# Reading a nanobody interface with a DUF4258 protein

The starting design is a 121-residue nanobody modelled against an archaeal DUF4258 domain-containing protein, with its CDR2 loop lying across the target's strands and a neighbouring helix.

Target sequence: MIINEVSIRNPIKKKLRFKHGINEEEINEVLLNNKPIFKKSRGLYLSIGFKQKYLTIIFSYDKINKMANIITAYPSSKWQINLYKEMKK

Starting design: QVQLQESGGGLVQAGGSLRLSCAASGRTFSIGSYGWFRQAPGTEREFVAAIDGYGVFTYYADSVKGRFTISIDKAKNTVYLQMNSLKPEDTAVYYCAAGRSHNFNGDFEYWGQGTQVTVSS

Computed backbone of the complex, before any changes:
């Protein structure tokens, strides 16, 4: 999968910052530069990636514009970090 | 506050199948992970399987890979563990667990009371 652009609507940006302490730059770095793992289910993509901390990022994907539309993100749980490490071996 | 109630345990012969259910109630919108753990007498509780709240990623202990399947029905707030090709070593109390999406420790916070699974040889 190729992601050229990340889109986060303002209400979601505020929620992520307030509830999870996650800013747009962290999401951009994980999805654009840090080669996260991805899986698709029921029209959504879930990703696990690392930049300073492990993030789980849920997004819908616009195939035409190669754009990830962010739905939510949060710090990854222990089992998700273990999954990431296992898949990167 | 989340409440978890397991069901579906029982006695089954080796090679058989059983499906466990875990009904979640309360503030389930904040749950990022569900999991199954098990504990046999005289042992520590061990991890069995986990699934995210959207049902996208799953993760399994090596001892159950290929035999057990975790799934979620988000509309019913119910998590399942399908257990196939059961062995006597799978005999344990099985616990449903849940953790919030913003939990910085990354661990499960809410636990059910457990359901007994007994696999006879």
């Amino acid at each position: 999968m190729i992601i050229n652009e990340v889109s986060i609507r303002n209400p979601i940006k505020k929620k992520l910052r307030f509830k999870h302490g996650i800013n747009e730059e962290e999401i951009n770095e994980v999805l654009l530069n840090n080669k996260p793992i991805f899986k698709k289910s029921r029209g959504l993509y879930l990703s696990i990636g690392f930049k300073q901390k492990y993030l789980t990022i849920i997004f819908s994907y616009d195939k035409i514009n190669k754009m990830a539309n962010i739905i939510t993100a949060y710090p990854s749980s222990k089992w998700q970090i273990n999954l990431y490490k296992e898949m990167k071996k | 506050q989340v409440q978890l109630q397991e069901s579906g345990g029982g006695l089954v012969q080796a090679g058989g199948s059983l499906r466990l259910s875990c009904a979640a109630s309360g503030r389930t919108f904040s749950i990022g992970s569900y999991g199954w753990f098990r504990q046999a007498p005289g042992t520590e509780r061990e991890f069995v399987a986990a699934i995210d709240g959207y049902g996208v990623f799953t993760y399994y202990a090596d001892s159950v890979k290929g035999r057990f399947t975790i799934s979620i029905d988000k509309a019913k707030n119910t998590v399942y563990l399908q257990m196939n090709s059961l062995k006597p070593e799978d005999t344990a109390v099985y616990y449903c667990a849940a953790g919030r999406s913003h939990n910085f420790n990354g661990d499960f916070e809410y636990w059910g009371q457990g359901t007994q699974v007994t696999v006879s040889s």

Numbering is sequential along each chain, not by an antibody scheme. Binder residues S33, A50, D52, F57, Y59 and F108 gather around target W79. The binder's Y54 and V56 rest on the strands, while its CDR3 reaches target H20, Y74 and P75. Every structure and binding outcome here is computed, not measured.

Each variant is compared with the parent sequence, meaning the best design so far.

## I31V and G32L

In CDR1, binder I31 has no lasting target contact and G32 grazes target Y74. If your budget covers only variants that improve binding, does I31V with G32L qualify?

Prediction: It doesn't; computed binding drops sharply, and no reliable pose emerges. Leucine may crowd a spot suited to glycine, though either replacement could be responsible.

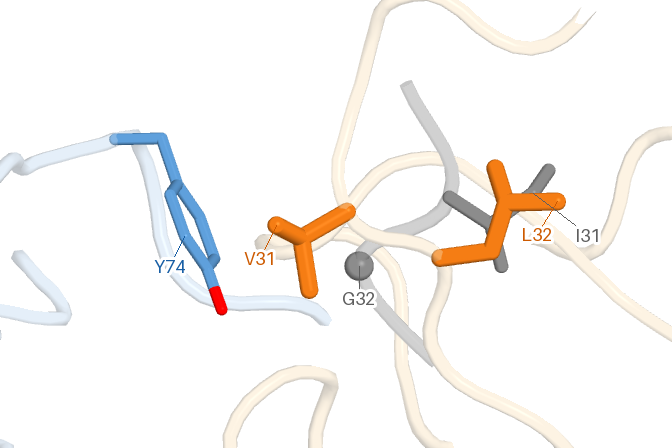
G32L and I31V overlaid on the parent's pose near target Y74, with old side chains gray, new ones orange and target residues blue. These views use one predicted model apiece and draw its polar contacts as dashes; some don't hold up in repeat predictions, and the text doesn't count them.

## V56I and S101E

Binder V56 in CDR2 rests on target K39, S41 and L46, and S101 in CDR3 meets target Y74. What happens to binding with V56I and S101E?

Prediction: It is expected to rise, and this variant becomes the parent sequence. I56 also reaches target L44, E101 stays on target Y74, and binder F57 leaves target S47. The larger isoleucine plausibly covers the strands better, but its contribution cannot be separated from glutamate's.

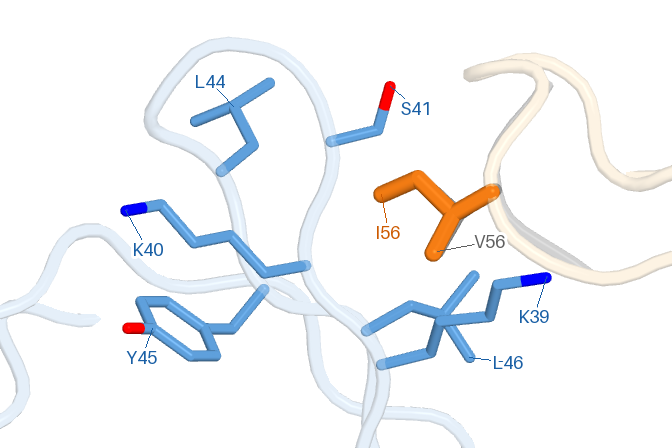
V56I beside target K39, K40, S41, L44, Y45 and L46.

## A50G and Y59H

In CDR2, binder A50 touches target W79, and Y59 lies along target W79, N82 and L83. Are A50G and Y59H worth trying?

Prediction: Probably not; binding is predicted to fall steeply, with no dependable placement. Both replacements shrink side chains, which may leave the target's tryptophan poorly enclosed.

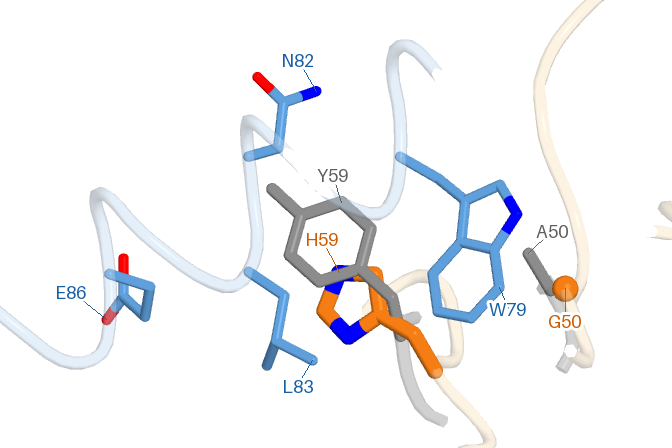
Y59H and A50G with target W79, N82, L83 and E86.

## I51Y and Y59K

Binder I51 in CDR2 only brushes target W79, while Y59 leans on that residue's helix. What do I51Y and Y59K do to binding?

Prediction: They severely impair modelled binding, and the pose becomes uncertain. A bulky tyrosine at 51 might distort the loop, or lysine might poorly replace the flat ring at 59.

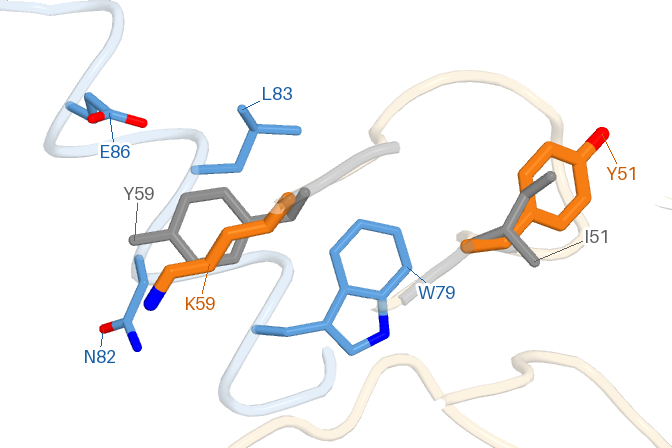
Y59K and I51Y overlaid on the parent's pose near target W79, N82, L83 and E86.

## S33G and F104Y

Binder S33 in CDR1 touches and hydrogen-bonds to target W79, and F104 in CDR3 sits on target P75. Are S33G and F104Y tolerated without loss of affinity?

Prediction: No, predicted affinity falls. Y104 still meets target P75, but G33 makes no stable contact. Losing the serine hydroxyl seems the likelier cause, although it is not tested alone.

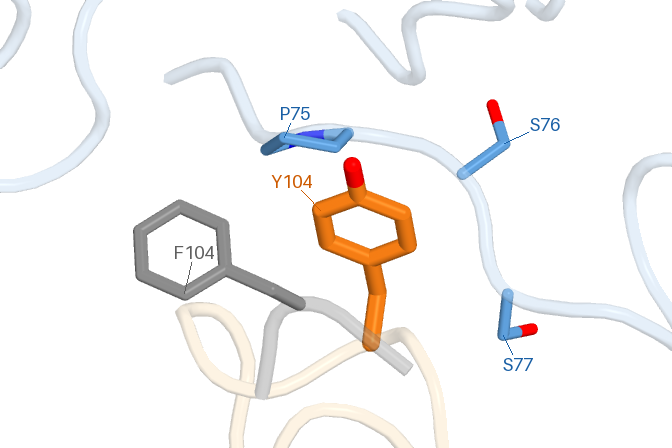
F104Y near target P75, S76 and S77, with the parent overlaid on the new pose.

## D107Q and F108I

In CDR3, binder D107 lightly touches target K78 and F108 presses against target W79. Does D107Q with F108I earn a place in a budget reserved for improvements?

Prediction: It doesn't; expected binding is much weaker, and no convincing complex forms. The variant gives up an aromatic ring beside tryptophan and a negative charge near lysine, and either could matter.

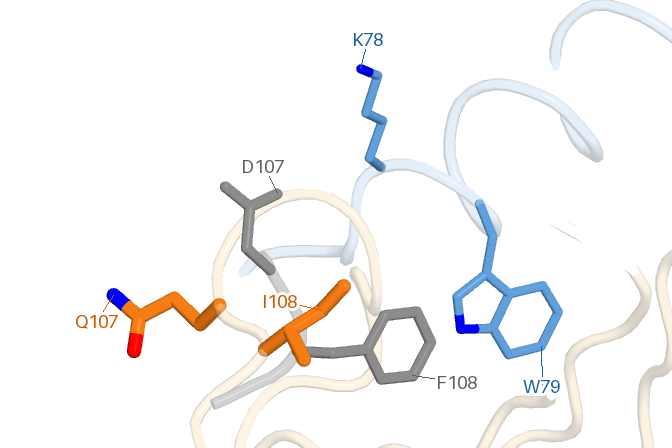
D107Q and F108I overlaid on the parent's pose near target K78 and W79.

## I56L and F57Y

In CDR2, binder I56 covers target K39, S41, L44 and L46, while F57 spans target I37, F38, K39, L46, W79 and L83. How does binding respond to I56L and F57Y?

Prediction: It is predicted to go down. L56 loses target K39 and L44. Y57 hydrogen-bonds to the backbone of target F38 and K39, and binder Y59 bonds to target E86. These bonds may not repay the lost packing and the cost of stripping water from a hydroxyl.

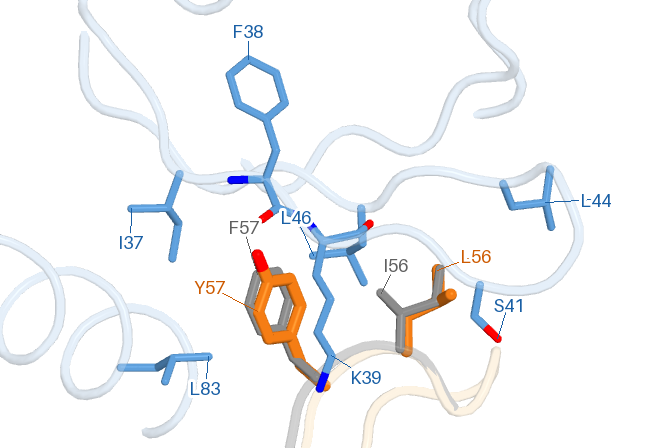
F57Y and I56L among target I37, F38, K39, S41, L44, L46 and L83.

## F57G and G106L

Binder F57 bridges the target's strands and helix, and G106 in CDR3 shares a backbone hydrogen bond with target K78. Is F57G with G106L worth making?

Prediction: Probably not; a large loss is predicted, with no trustworthy pose. Glycine at 57 presumably leaves a hydrophobic gap, while leucine at 106 could strain CDR3.

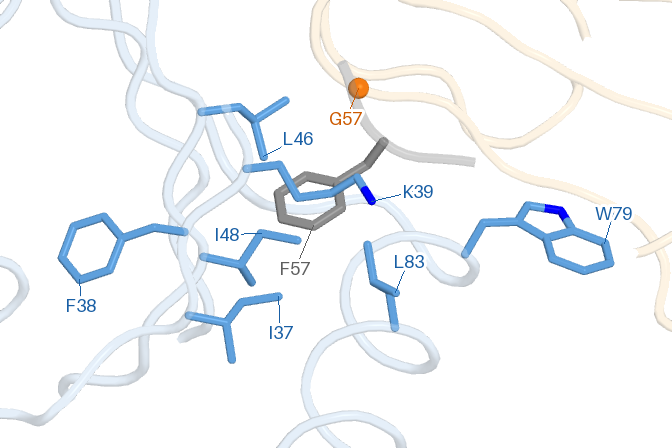
F57G with target I37, F38, K39, L46, I48, W79 and L83.

## I56L and Y59R

Binder I56 lies on the target's strands, and Y59 meets target W79, N82 and L83. What effect do I56L and Y59R have on binding?

Prediction: They leave computed binding about the same, so the parent sequence stays. L56 trades target L44 for K40. R59 keeps the helix contacts and forms a salt bridge with target E86, which loses its pairing with binder K65 and its closeness to the like-charged binder D62. Arginine's long chain and flat tip may stand in for tyrosine.

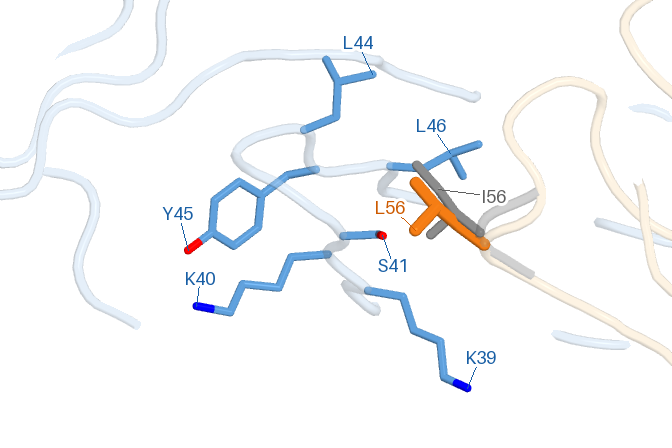
I56L beside target K39, K40, S41, L44, Y45 and L46.

## H102S and N105D

In CDR3, binder H102 rests against target H20, whereas N105 has no consistent partner. Can the binder take H102S and N105D without losing affinity?

Prediction: No, much of the predicted affinity is lost, and the binder finds no reliable position. Serine may be too short to reach target H20, but the pair leaves the cause unresolved.

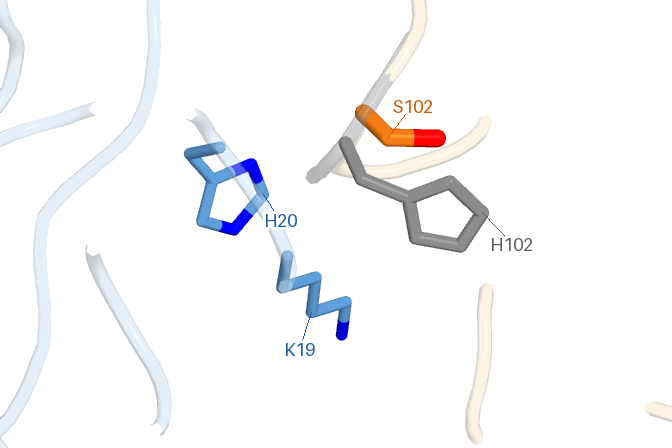
H102S near target K19 and H20.

## F57L and N105D

Binder F57 contacts target I37, F38, K39, L46, W79 and L83, while N105 makes no sustained contact. With funds only for improvements, does F57L with N105D qualify?

Prediction: It qualifies; computed binding rises greatly, and this becomes the parent sequence. L57 gives up target I37 and F38 and adds Q80, while D105 still lacks a steady partner.

Elsewhere, binder Y54 gains target I71, binder I56 gains target K40, and binder Y59 hydrogen-bonds to target E86, which parts from binder D62 and K65. A smaller hydrophobic residue may let CDR2 settle more closely, though aspartate could contribute indirectly.

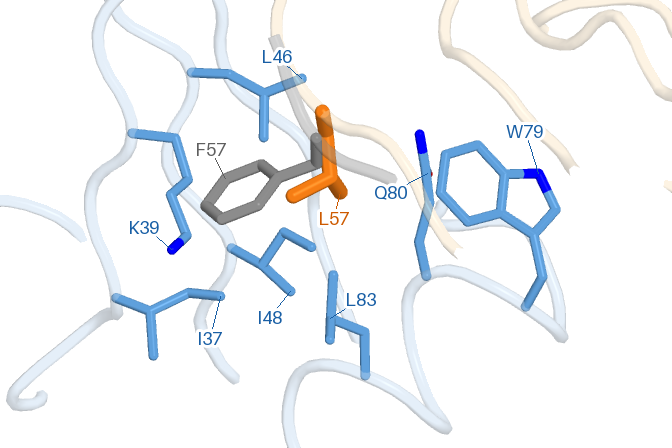
F57L among target I37, K39, L46, I48, W79, Q80 and L83.

## A50K and F104R

Binder A50 adjoins target W79, and F104 covers target P75. What happens to binding with A50K and F104R?

Prediction: It is expected to drop steeply. Both contacts persist, and R104 adds a backbone hydrogen bond with target K78, but it also approaches the like-charged target K53. Binder S33 and D52 lose target W79. Crowding by the new lysine and charge repulsion are both plausible causes.

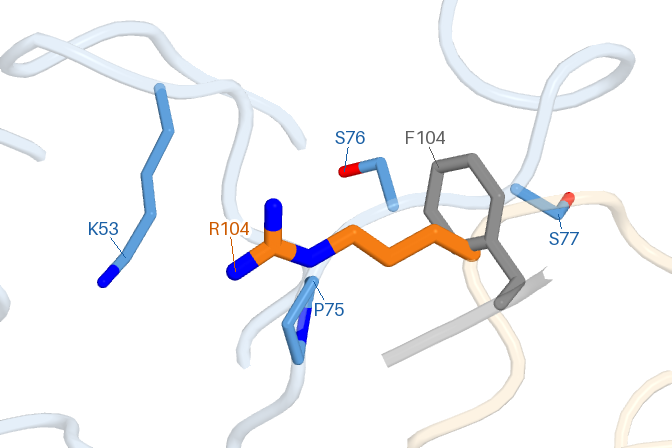
F104R with target K53, P75, S76 and S77.

## L57F and F108L

Binder L57 touches target K39, L46, W79, Q80 and L83, and binder F108 also flanks that tryptophan. Are L57F and F108L worthwhile?

Prediction: Probably not; predicted binding is far weaker. F57 regains target I37 and F38 and reaches I48, but leaves Q80, and L108 holds no steady contact. Binder Y54 loses target I71, although binder G32 gains a backbone hydrogen bond to target Y74. Extra bulk at 57 and shorter reach at 108 may both hurt.

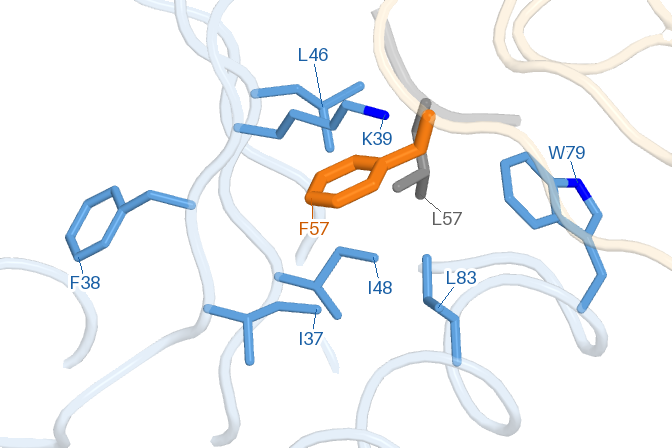
L57F among target I37, F38, K39, L46, I48, W79 and L83.

## L57R and T58N

In CDR2, binder L57 sits between the target's strands and helix, while T58 skims target W79 and L83. What do L57R and T58N do to binding?

Prediction: They greatly impair modelled binding, leaving no credible pose. Arginine probably suits this largely hydrophobic site beside target K39 poorly, and asparagine may alter the loop.

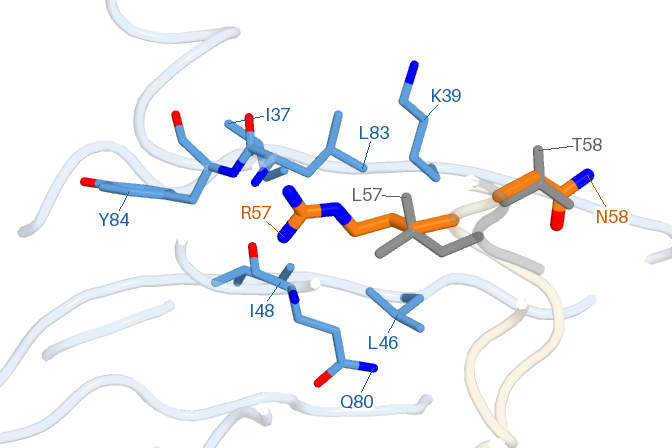
L57R and T58N overlaid on the parent's pose near target I37, K39, L46, I48, Q80, L83 and Y84.

## G32P and Y54I

Binder G32 grazes target Y74 and Q80, and Y54 in CDR2 spreads over target L44, I58, I71 and T72. Does affinity survive G32P and Y54I?

Prediction: No, predicted affinity falls sharply. P32 meets target Y74, but I54 keeps only target I58 while adding a backbone hydrogen bond to target R42. Binder I56 loses target K40, and binder E101 loses target Y74. Isoleucine likely cannot match the ring's coverage, and proline may reshape CDR1.

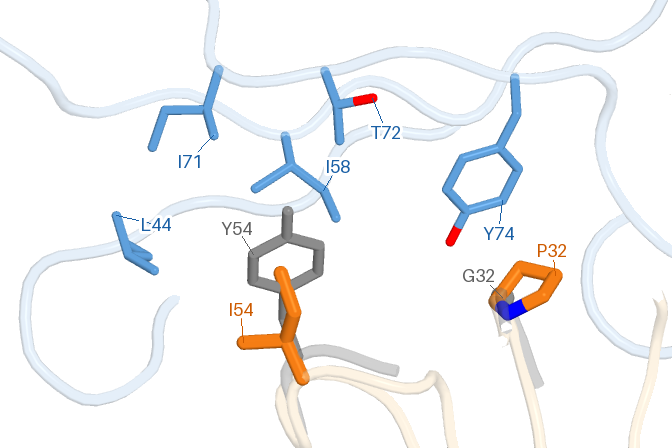
Y54I and G32P with target L44, I58, I71, T72 and Y74.

## G32R and G55W

Binder G32 lies at the edge of target Y74 and Q80, and G55 in CDR2 just reaches target S41. Does G32R with G55W qualify for an improvements-only budget?

Prediction: It doesn't; computed binding is far lower, and no placement is dependable. These glycines may provide clearance or backbone flexibility that large side chains remove.

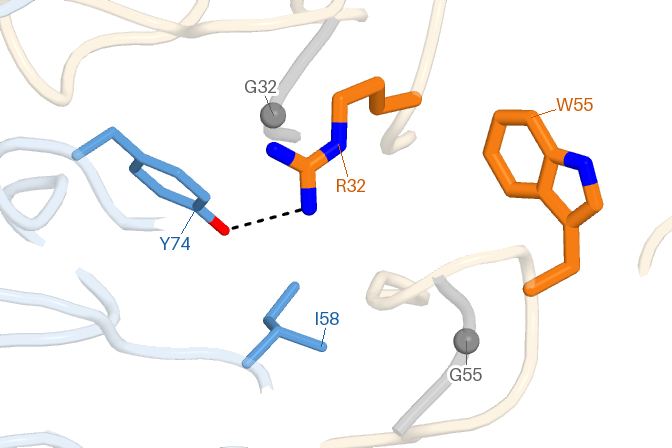
G55W and G32R near target I58 and Y74.

## The final design: V56I, F57L, S101E and N105D

The best design carries these replacements and is predicted to bind far better than the start, with a confidently modelled interface.

Final sequence: QVQLQESGGGLVQAGGSLRLSCAASGRTFSIGSYGWFRQAPGTEREFVAAIDGYGILTYYADSVKGRFTISIDKAKNTVYLQMNSLKPEDTAVYYCAAGREHNFDGDFEYWGQGTQVTVSS

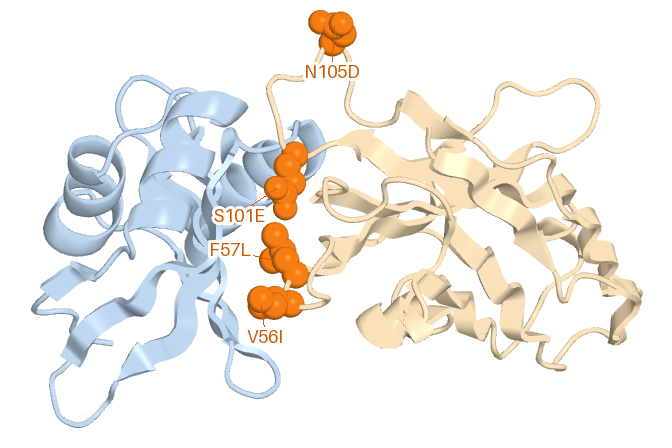
The whole final complex, with the target pale blue, the binder pale orange and side chains that differ from the start as orange spheres.

## What this target wants from a binder

The predictions favor enclosing target W79 with a hydrogen-bonding serine at binder position 33, a small alanine at 50, aspartate at 52 and an aromatic ring at 108. Tyrosine at 59 lines the same helix and bonds to target E86, with arginine an apparent alternative.

On the strands, they favor a broad ring at binder position 54, isoleucine at 56 and a compact hydrophobic leucine at 57. In the final CDR3, F104 covers target P75, E101 meets target Y74, and D107 bonds to the backbone of target K78 and W79. The contacts do not explain any benefit from binder E101 or D105.

The predictions discourage replacing binder glycines 32, 55 and 106 with larger residues, placing positive charge at 50, 57 or 104, and trimming side chains around target W79 until they lose contact. Because the replacements all come in pairs, each single-position preference remains an inference.